# Reading a Nanobody Interface, One Substitution at a Time

The target is 5678_t:CDS:1, a protein from Glomeromycetes, a class of fungi; the sequence may be one domain of it. The binder is a nanobody, a single antibody domain that meets its target mainly through three loops, CDR1, CDR2 and CDR3. Numbering runs sequentially along each chain as shown.

Target sequence: MPLDPEEEKIFHVGEKTKYQFSQVITRYLVKNNLSEAEIANRLGLDKNATAKLLRGYVENFSLDSLIAYVDKLHLPLQQAQSTNADVR

Starting nanobody sequence: QVQLQESGGGLVQAGGSLRLSCAASGSIADYFLMGWYRQAPGKEREFVAGIYAVGIINYADSVKGRFTISRDNAKNTVYLQMNSLKPEDTAVYYCAVGPRGGGKNLGNLSEDDAYWGQGTQVTVSS

Here is the predicted structure of the unmutated complex.
């Protein structure tokens, strides 16, 4: 079934972006000045998993798990954007 | 461990530009943050700009819009382009990387969790 342009954009972003979930989590941690231990506790992760997540080593995380982590932090799960916004 | 060498400092008139470089002697791929701090005489060291492992960039409010951090992973080097310099930017600028893991203050490096360069002087005259 062919996707319309907006559905295709959403599908492409969702398919791609375990790394982008690690970026969202890292931005939250940086803005709130949290320790690795604090973010680990909030996400229910052990120390090694947390270190991998924050450094972008996300191959062994499922997309469902990453979505759950973002939800636990009460962050918006907006994935319909065509470009990254840089923080300046 | 990792050795950091800053370069590019110097004397410049207000409104001018400088580009700082920080070359690492080894791989920095596993560090959470690589960035720049500065210390003016009689003041505490303060964060200036950082690039994080996952590509997020953060700037101190006092330099936003004037300074740009960038990274060349192939050369293990980070850069700080400083434009529209002001006398209050006068300081010793230090490059820092860390933590490799288990960091205590991930929004700002602690001195115990980081490797530091020796610093490069930036002086902005009126």
């Amino acid at each position: 079934m062919p996707l319309d342009p907006e559905e295709e954009k959403i599908f492409h972003v969702g398919e791609k972006t375990k790394y982008q979930f690690s970026q969202v989590i890292t931005r939250y941690l940086v803005k709130n000045n949290l320790s690795e231990a604090e973010i680990a506790n909030r996400l229910g992760l052990d120390k090694n998993a947390t270190a991998k997540l924050l450094r972008g080593y996300v191959e062994n995380f499922s997309l469902d798990s990453l979505i759950a982590y973002v939800d636990k932090l009460h962050l918006p799960l907006q994935q319909a954007q065509s470009t990254n916004a840089d923080v300046r | 461990q990792v050795q950091l060498q800053e370069s590019g400092g110097g004397l410049v008139q207000a409104g001018g530009s400088l580009r700082l470089s920080c070359a690492a002697s080894g791989s920095i791929a596993d560090y959470f943050l690589m960035g720049w701090y500065r210390q003016a005489p009689g003041k505490e060291r303060e964060f200036v700009a950082g690039i994080y492992a996952v590509g997020i960039i953060n700037y101190a409010d006092s330099v936003k819009g004037r300074f740009t951090i960038s990274r060349d992973n192939a050369k293990n080097t980070v850069y700080l382009q400083m434009n529209s310099l002001k006398p209050e930017d006068t300081a010793v600028y230090y490059c820092a990387v860390g933590p490799r893991g288990g960091g205590k203050n991930l929004g700002n490096l602690s001195e115990d969790d980081a490797y530091w360069g020796q610093g490069t002087q930036v002086t902005v005259s009126s």

The site combines helical residues, from Y19 to E36 and from L53 to R55, with the loop residues N33, L34, S35, G56 and Y57. It offers greasy side chains (L29, V30, L54), polar ones (S22, Q23, T26) and charged ones (R27, R55, E36).

In the starting model, the binder's CDR2 does much of the work. V54 lies among the target's Y19, S22, Q23, T26 and R55, and its backbone hydrogen-bonds to Y19 and Q23. I56 rests on Q23 and R27, A53 on R55, and Y52 and N58 on V30. From CDR1, F32 covers T26, L29 and L54, while D30 hydrogen-bonds to Y57 and, through its backbone, to R55. In CDR3, the backbone of P99 also hydrogen-bonds to R55. Y59 and the framework residue K64 reach R88, at the target's far end.

All structures and outcomes here are computed, with each predicted complex scored at its interface; nothing is measured. Each variant is compared with the parent sequence, the best design up to that point.

## 1. G55M + I56T + I57M

Q: What do three neighbouring CDR2 substitutions do together? In the parent sequence, G55 grazes the target's Y19, I56 rests on Q23 and R27, and I57 brushes V87.

A: Computed binding goes down, and the parent sequence stays. The model gives no placement reliable enough to read new contacts from. I56T replaces a greasy side chain with a smaller polar one, which may cost packing, but the three effects cannot be separated.

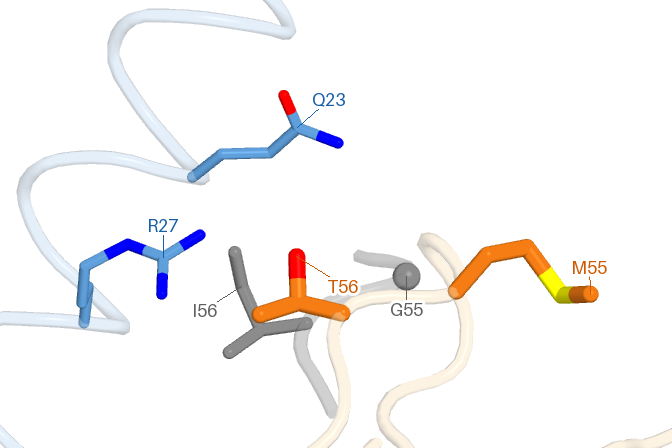
Close-up of I56T and G55M, laid onto the parent pose, with target residues Q23 and R27; old side chains are gray, new ones orange and target residues blue. In every panel, a dashed line is a polar contact in that particular model; the text counts only contacts that most of the models share.

## 2. F32E + V54L + G107S

Q: How does the complex respond to changes in all three loops? F32 in CDR1 covers the target's T26, L29 and L54; V54 in CDR2 sits among Y19, S22, Q23, T26 and R55; G107 in CDR3 lightly touches L34.

A: This variant is far inferior by the score, so the parent sequence is kept. No trustworthy interface emerges. F32E puts a negative charge where an aromatic ring met greasy residues, a plausible cost, though the other two substitutions may share the blame.

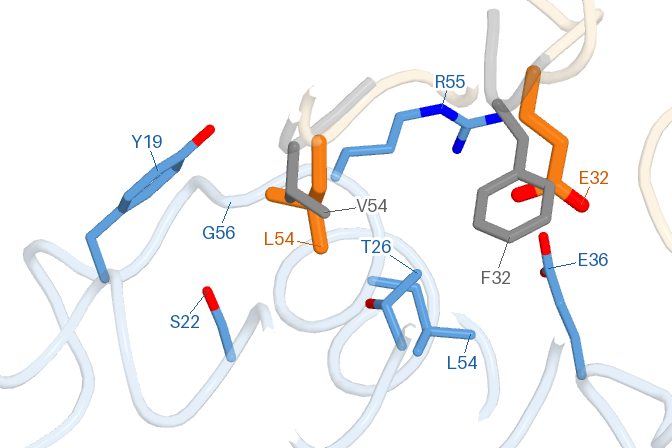
Close-up of V54L and F32E with target residues Y19, S22, T26, E36, L54, R55 and G56.

## 3. V54E

Q: What if V54 alone becomes glutamate? The valine is surrounded by the target's Y19, S22, Q23, T26 and R55, and its backbone hydrogen-bonds to Y19 and Q23.

A: The substitution is predicted to destabilize the complex strongly, and V54 remains. The new contacts cannot be read with confidence. Glutamate is longer than valine as well as charged, so crowding is a likely part of the problem.

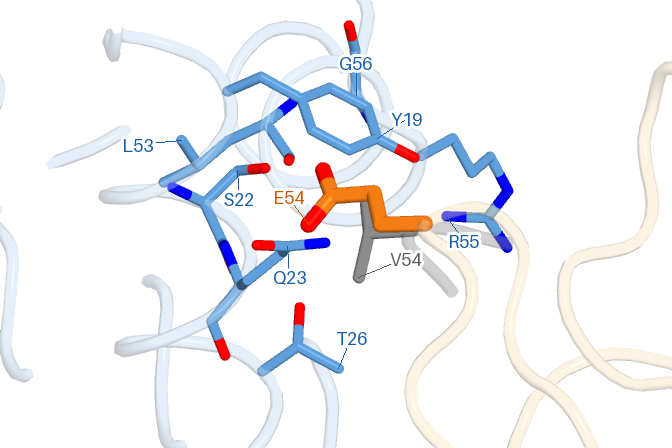
Close-up of V54E, laid onto the parent pose, with target residues Y19, S22, Q23, T26, L53, R55 and G56.

## 4. V54P + R100E + L106I

Q: Can proline stand at position 54 while two CDR3 residues also change? V54 has the packing and backbone bonds just described. R100 lies at the edge of the target's R55, and L106 makes light contact with V30, S35 and E36.

A: Computed binding goes down by a wide margin; the parent sequence is unchanged. The variant has no dependable pose. Proline's ring restricts the backbone and limits its hydrogen bonding, which may matter where backbone bonds are made, but the variant does not isolate it.

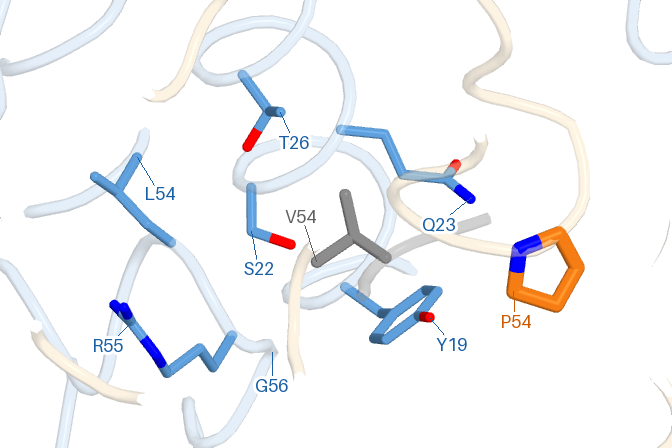
Close-up of V54P, laid onto the parent pose, with target residues Y19, S22, Q23, T26, L54, R55 and G56.

## 5. V54Y + I57F + L106W

Q: What happens when three greasy residues give way to aromatic ones? V54 packs among the target's Y19, S22, Q23, T26 and R55, I57 only skims V87, and L106 lightly meets V30, S35 and E36.

A: By the score, the variant is greatly inferior, and none of its substitutions is carried forward. Its contacts are too uncertain to describe. All three new side chains are larger, so crowding is a reasonable inference, without saying where it is worst.

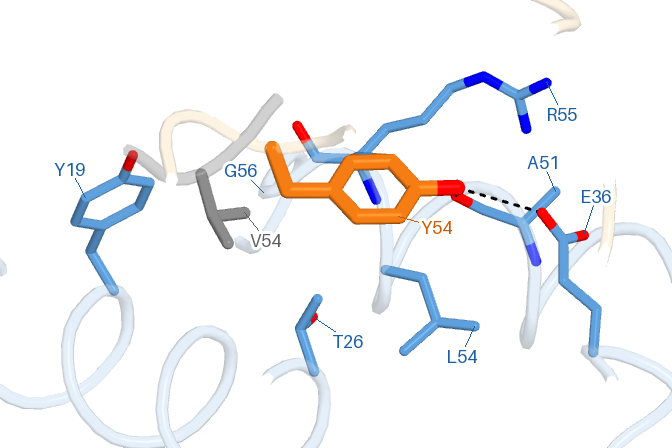
Close-up of V54Y with target residues Y19, T26, E36, A51, L54, R55 and G56.

## 6. A53G

Q: Does the small side chain of A53 matter? This CDR2 alanine rests on the target's R55, and glycine removes its only side-chain carbon.

A: Computed binding goes down, so A53 stays. The prediction does not fix the binder in place well enough to list replacement contacts. Glycine has less surface to offer R55 and makes the loop more flexible; either could contribute.

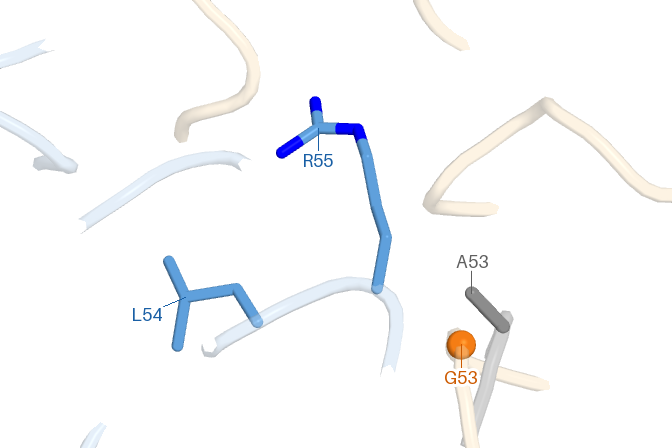
Close-up of A53G, laid onto the parent pose, with target residues L54 and R55.

## 7. G101Q + L106R

Q: How do two larger polar side chains fare in CDR3? G101 comes close to the target's E36 and R55, and L106 has slight contact with V30, S35 and E36.

A: The pair is predicted to destabilize the complex severely. The parent sequence holds, and the variant's contacts remain unresolved. L106R exchanges a greasy side chain for a long charged one, a likely poor match for V30, but G101Q could also be responsible.

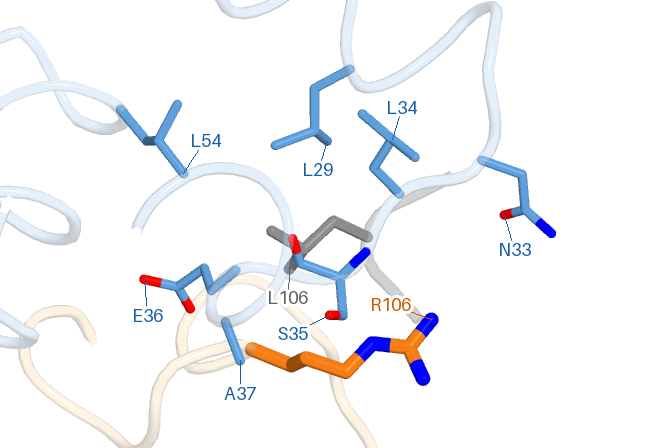
Close-up of L106R, laid onto the parent pose, with target residues L29, N33, L34, S35, E36, A37 and L54.

## 8. D30V + G55R + L106F

Q: What follows from one substitution in each loop? D30 hydrogen-bonds to the target's Y57 and, through its backbone, to R55. G55 just reaches Y19, and L106 lightly meets V30, S35 and E36.

A: The variant proves much inferior by the score, leaving the parent sequence as it was. No firm set of contacts replaces the old one. G55R puts a long, positively charged side chain where there was none, so crowding is possible, but the three contributions stay entangled.

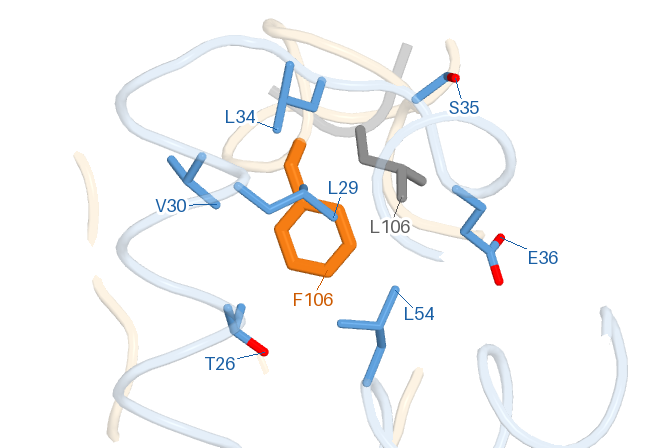
Close-up of L106F, laid onto the parent pose, with target residues T26, L29, V30, L34, S35, E36 and L54.

## 9. G55D

Q: What does a short, negatively charged side chain do at position 55? The CDR2 glycine there has only a slight contact with the target's Y19.

A: Computed binding goes up, and D55 joins the parent sequence. D55 lightly touches Y19 and Q23. Yet both D30 hydrogen bonds, to R55 and Y57, disappear, as does the backbone bond from V54 to Y19. The listed contacts therefore do not explain the gain.

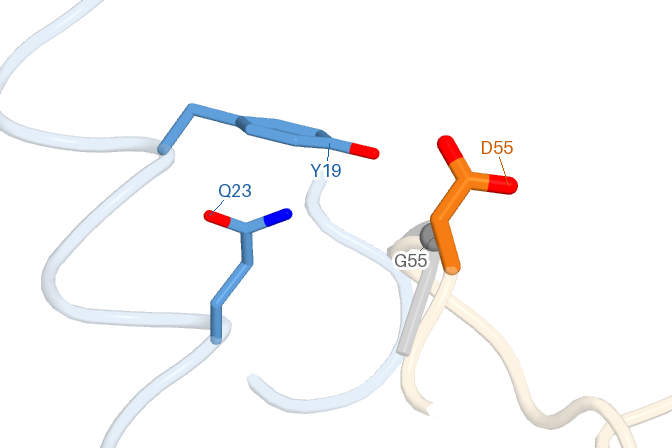
Close-up of G55D with target residues Y19 and Q23.

## 10. G103L

Q: Is there room for a side chain at G103? This CDR3 glycine passes close to the target's L34, S35 and E36.

A: The substitution is predicted to destabilize the complex by a large margin, so G103 is retained. The model offers no secure binding arrangement. Leucine adds bulk where glycine has none, and a tight fit near E36 would account for the loss.

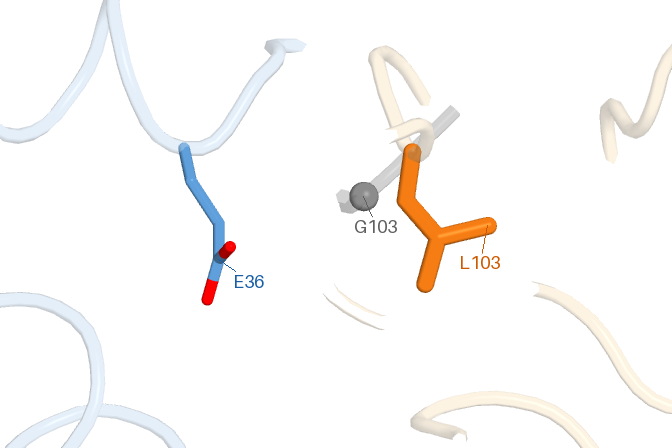
Close-up of G103L, laid onto the parent pose, with target residue E36.

## 11. A53G

Q: With D55 now in place, how does A53 respond to glycine? The alanine still rests on the target's R55.

A: The variant is far inferior by the score, and alanine is kept. Again the predicted placement is too uncertain for its contacts to be read. The loss of alanine's small side chain remains the simplest explanation.

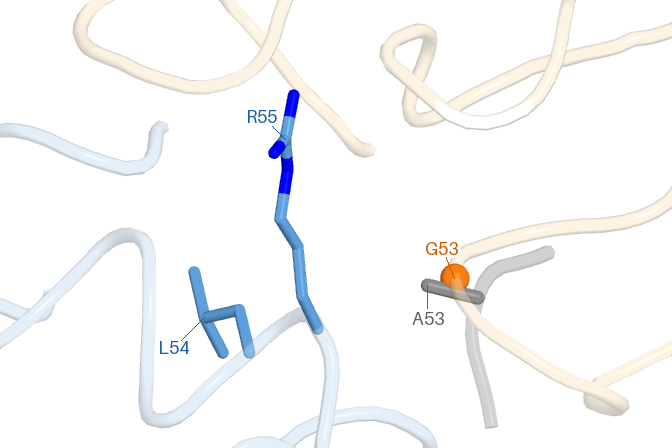
Close-up of A53G, in the parent sequence carrying D55, with target residues L54 and R55.

## 12. V54N + I56V + G107R

Q: What do a polar residue at 54, a trimmed one at 56 and a charged one at 107 do together? V54 packs on the target's Y19, Q23, T26 and R55, with a backbone bond to Q23. I56 lies on Q23, T26 and R27, while G107 has no steady contact.

A: Together they are predicted to stabilize the complex, and all three enter the parent sequence. N54's side chain hydrogen-bonds to S22 and T26 and to the backbones of S22 and L54; its own backbone bonds to Y19 and Q23. V56 keeps the packing of I56, R107 lightly touches V30 and N33, and Y52 now also packs on T26. The new polar bonds of N54 probably help, but the shares are not separated.

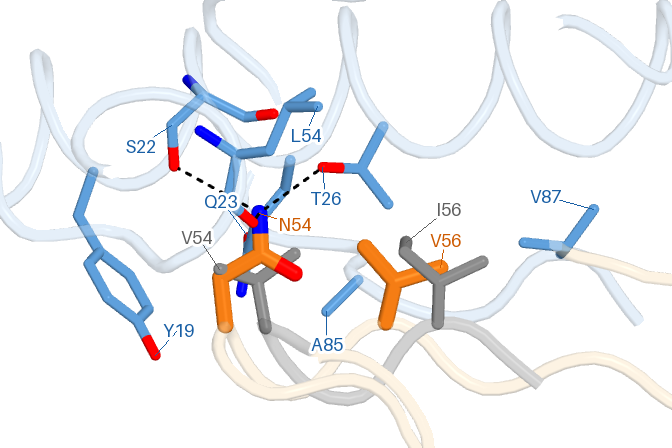
Close-up of V54N and I56V with target residues Y19, S22, Q23, T26, L54, A85 and V87.

## 13. N54Q

Q: Is any amide side chain good enough at position 54? Glutamine carries the same group as asparagine on a chain one carbon longer. N54 currently bonds to the target's S22, T26 and L54 through its side chain, and to Y19 and Q23 through its backbone.

A: Computed binding goes down sharply, so N54 stays. Q54 keeps its bonds to the S22 and T26 side chains, the L54 backbone and Q23, but loses the backbone bond to Y19 and the bond to the S22 backbone. Nearby, D55 loses its hydrogen bond to Y19, Y52 its packing on T26, and V56 its packing on Q23. The extra length probably disturbs a close fit.

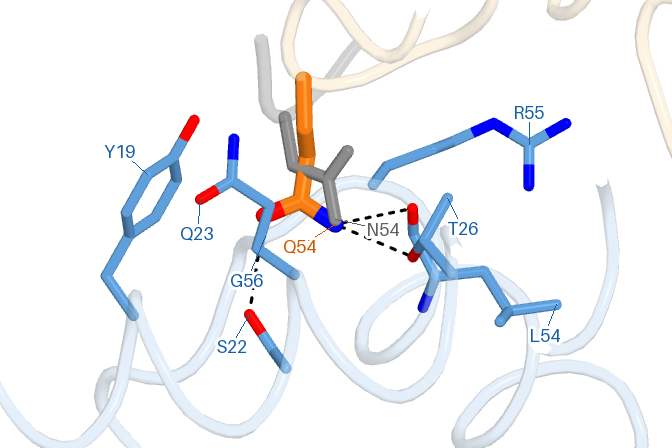
Close-up of N54Q with target residues Y19, S22, Q23, T26, L54, R55 and G56.

## 14. Y52F

Q: Does Y52 need its hydroxyl group? This CDR2 tyrosine packs on the target's T26 and V30, and phenylalanine keeps the ring without the hydroxyl.

A: Computed binding is essentially unchanged, and the parent sequence keeps Y52. F52 packs on the same two residues. The aromatic ring, rather than the hydroxyl, therefore seems to do the useful work.

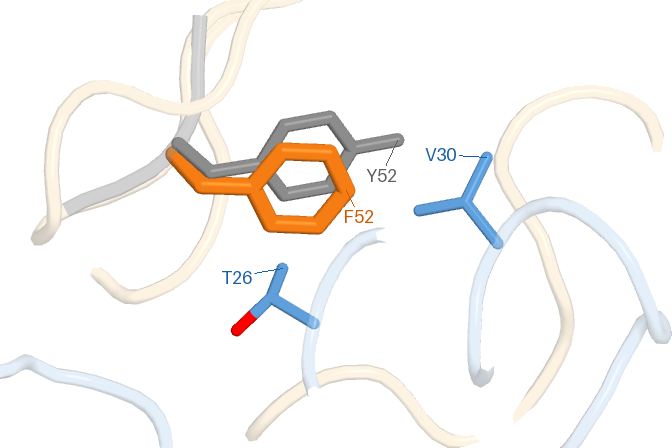
Close-up of Y52F with target residues T26 and V30.

## 15. A53D + G103Y

Q: What if A53 gains a charge while G103 gains a large ring? A53 rests on the target's R55, and G103 sits at the edge of S35 and E36.

A: The variant is inferior by the score, and neither substitution is kept. The binder takes up a different pose, in which D53 slightly touches Y57 and Y103 has no lasting contact. Added bulk at both positions may favor this shift, but which one drives it is unknown.

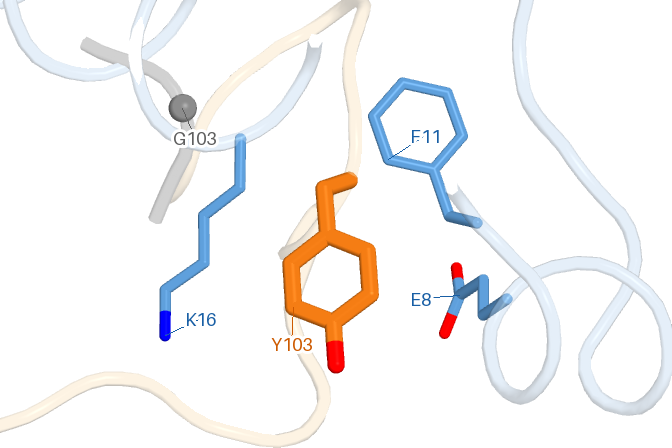
Close-up of G103Y, with the old binder laid onto the new pose, and target residues E8, F11 and K16.

## 16. D30V + D55E + R107I

Q: What happens when two charged residues become greasy and a third grows longer? D30 makes slight contact with the target's R55, D55 hydrogen-bonds to Y19, and R107 lightly meets V30 and N33.

A: The trio is predicted to destabilize the complex strongly, so all three original residues remain. No reliable contacts can be assigned. D55E preserves the charge but lengthens the side chain, which may upset the bond to Y19; the other losses could matter just as much.

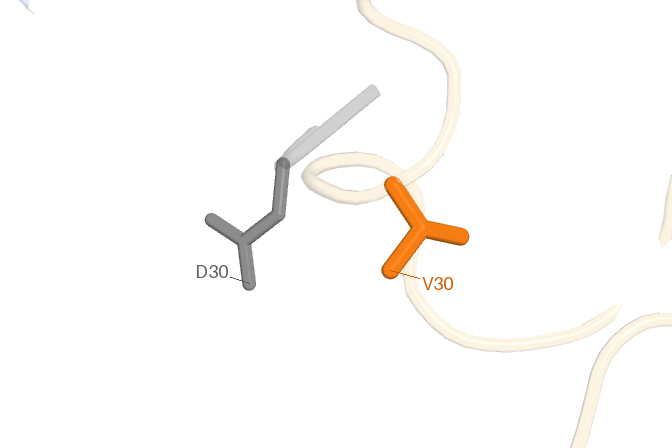
Close-up of D30V, laid onto the parent pose, with no target residue close enough to be drawn.

## 17. Y59S + N108E

Q: Can substitutions at the margin of the interface matter? In the present parent sequence, Y59 in CDR2 has no steady target contact, and N108 in CDR3 only grazes the target's N33.

A: Computed binding goes up, and both substitutions are carried forward. Neither S59 nor E108 holds a steady contact. Instead, L106 now packs on S35 and R107 on N33. Any benefit thus appears indirect, and the contacts do not show how it arises or which substitution brings it.

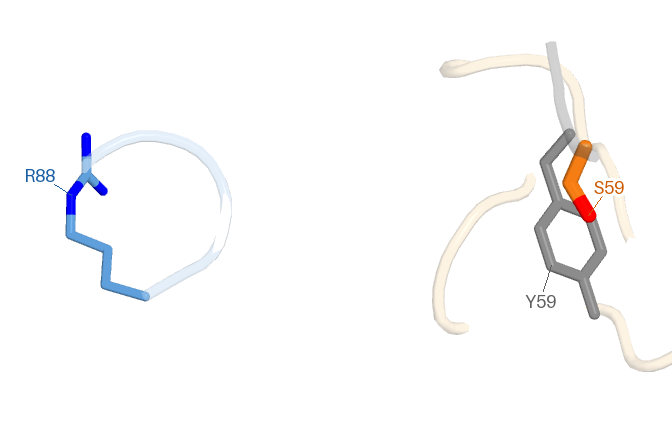
Close-up of Y59S with target residue R88.

## 18. A29W + F32N + G102V

Q: How does the interface take two larger side chains and the loss of an aromatic one? A29 in CDR1 slightly touches the target's Y57, F32 packs on L54 and R55, and G102 in CDR3 has no steady contact.

A: This variant is far inferior by the score, and the parent sequence stands. N32 hydrogen-bonds to E36 and still packs on R55, but no longer on L54. W29 finds no steady contact, and V102 only brushes E36. L106 loses L29 and S35, and R107 loses N33. Losing the ring at 32 is a plausible cost, though not an isolated one.

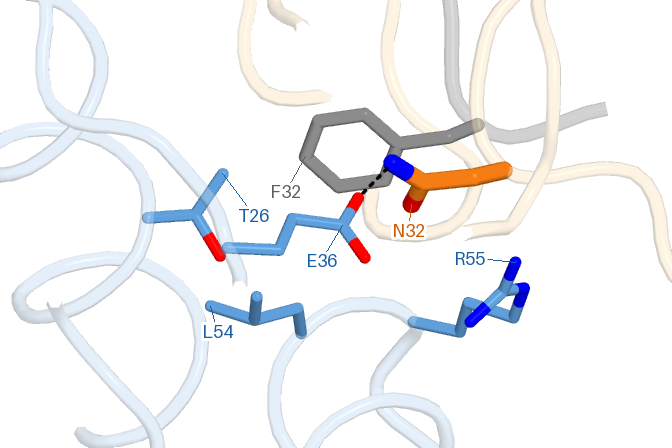
Close-up of F32N with target residues T26, E36, L54 and R55.

## 19. A53G

Q: In the present parent sequence, does A53 still earn its place? It packs on the target's R55, as before.

A: The substitution is predicted to destabilize the complex, and A53 stays. G53 has only light contact with Y19, L54 and R55. D30 gains a backbone bond to R55 and N54 packs on L54, but L106 loses S35 and R107 loses N33. The smaller, more flexible glycine probably supports the interface less well.

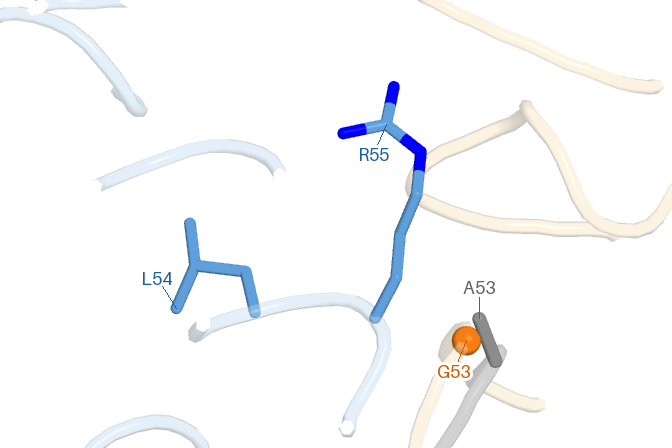
Close-up of A53G, in the parent sequence carrying S59 and E108, with target residues L54 and R55.

## The best design

The overall best is the variant from section 17. It carries V54N, G55D, I56V, Y59S, G107R and N108E, and its computed binding is far superior to that of the starting design. Confidence in the predicted interface is moderate.

Final nanobody sequence: QVQLQESGGGLVQAGGSLRLSCAASGSIADYFLMGWYRQAPGKEREFVAGIYANDVINSADSVKGRFTISRDNAKNTVYLQMNSLKPEDTAVYYCAVGPRGGGKNLRELSEDDAYWGQGTQVTVSS

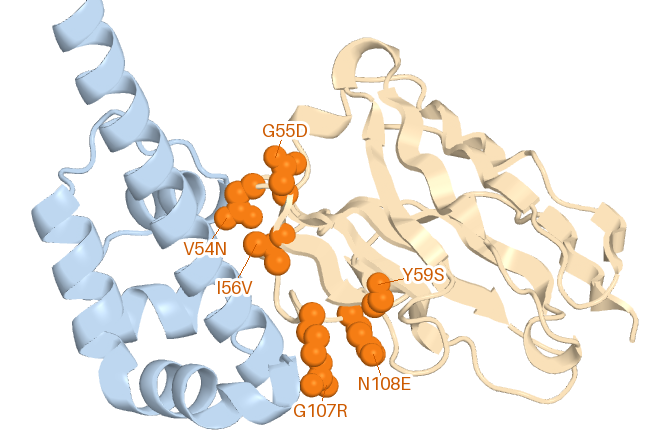
The whole final complex, with the target in pale blue, the binder in pale orange and the side chains that differ from the start as orange spheres.

## What this target wants from a binder

The predictions favor a compact CDR2 centred on position 54. Asparagine suits it, bonding to the target's S22, T26 and L54 while its backbone meets Y19 and Q23. Glutamate and glutamine both fare much worse as single substitutions, so polarity alone is not enough; length seems to matter. Leucine, proline and tyrosine also appear only in losing variants, but always with other substitutions.

Around it, aspartate at 55 is favored, although its contacts do not fully explain why. Alanine at 53 is the best-supported choice: glycine loses in three different parent sequences. An aromatic ring at 52 serves T26 and V30, with or without a hydroxyl. At 56, a greasy residue such as valine can cover Q23, T26 and R27.

F32 offers its ring to L54 and R55, and both polar replacements occur in heavily losing variants. In CDR3, L106 packs on L29 and S35, and R107 on V30 and N33. Keeping both is prudent, but neither has been tested alone. G103 is best left small, since leucine there is costly by itself.

The main things to avoid are long side chains at 54, bulk at 103 and the loss of alanine at 53. Residues at the rim, such as 59 and 108, may still influence the prediction without touching the target steadily.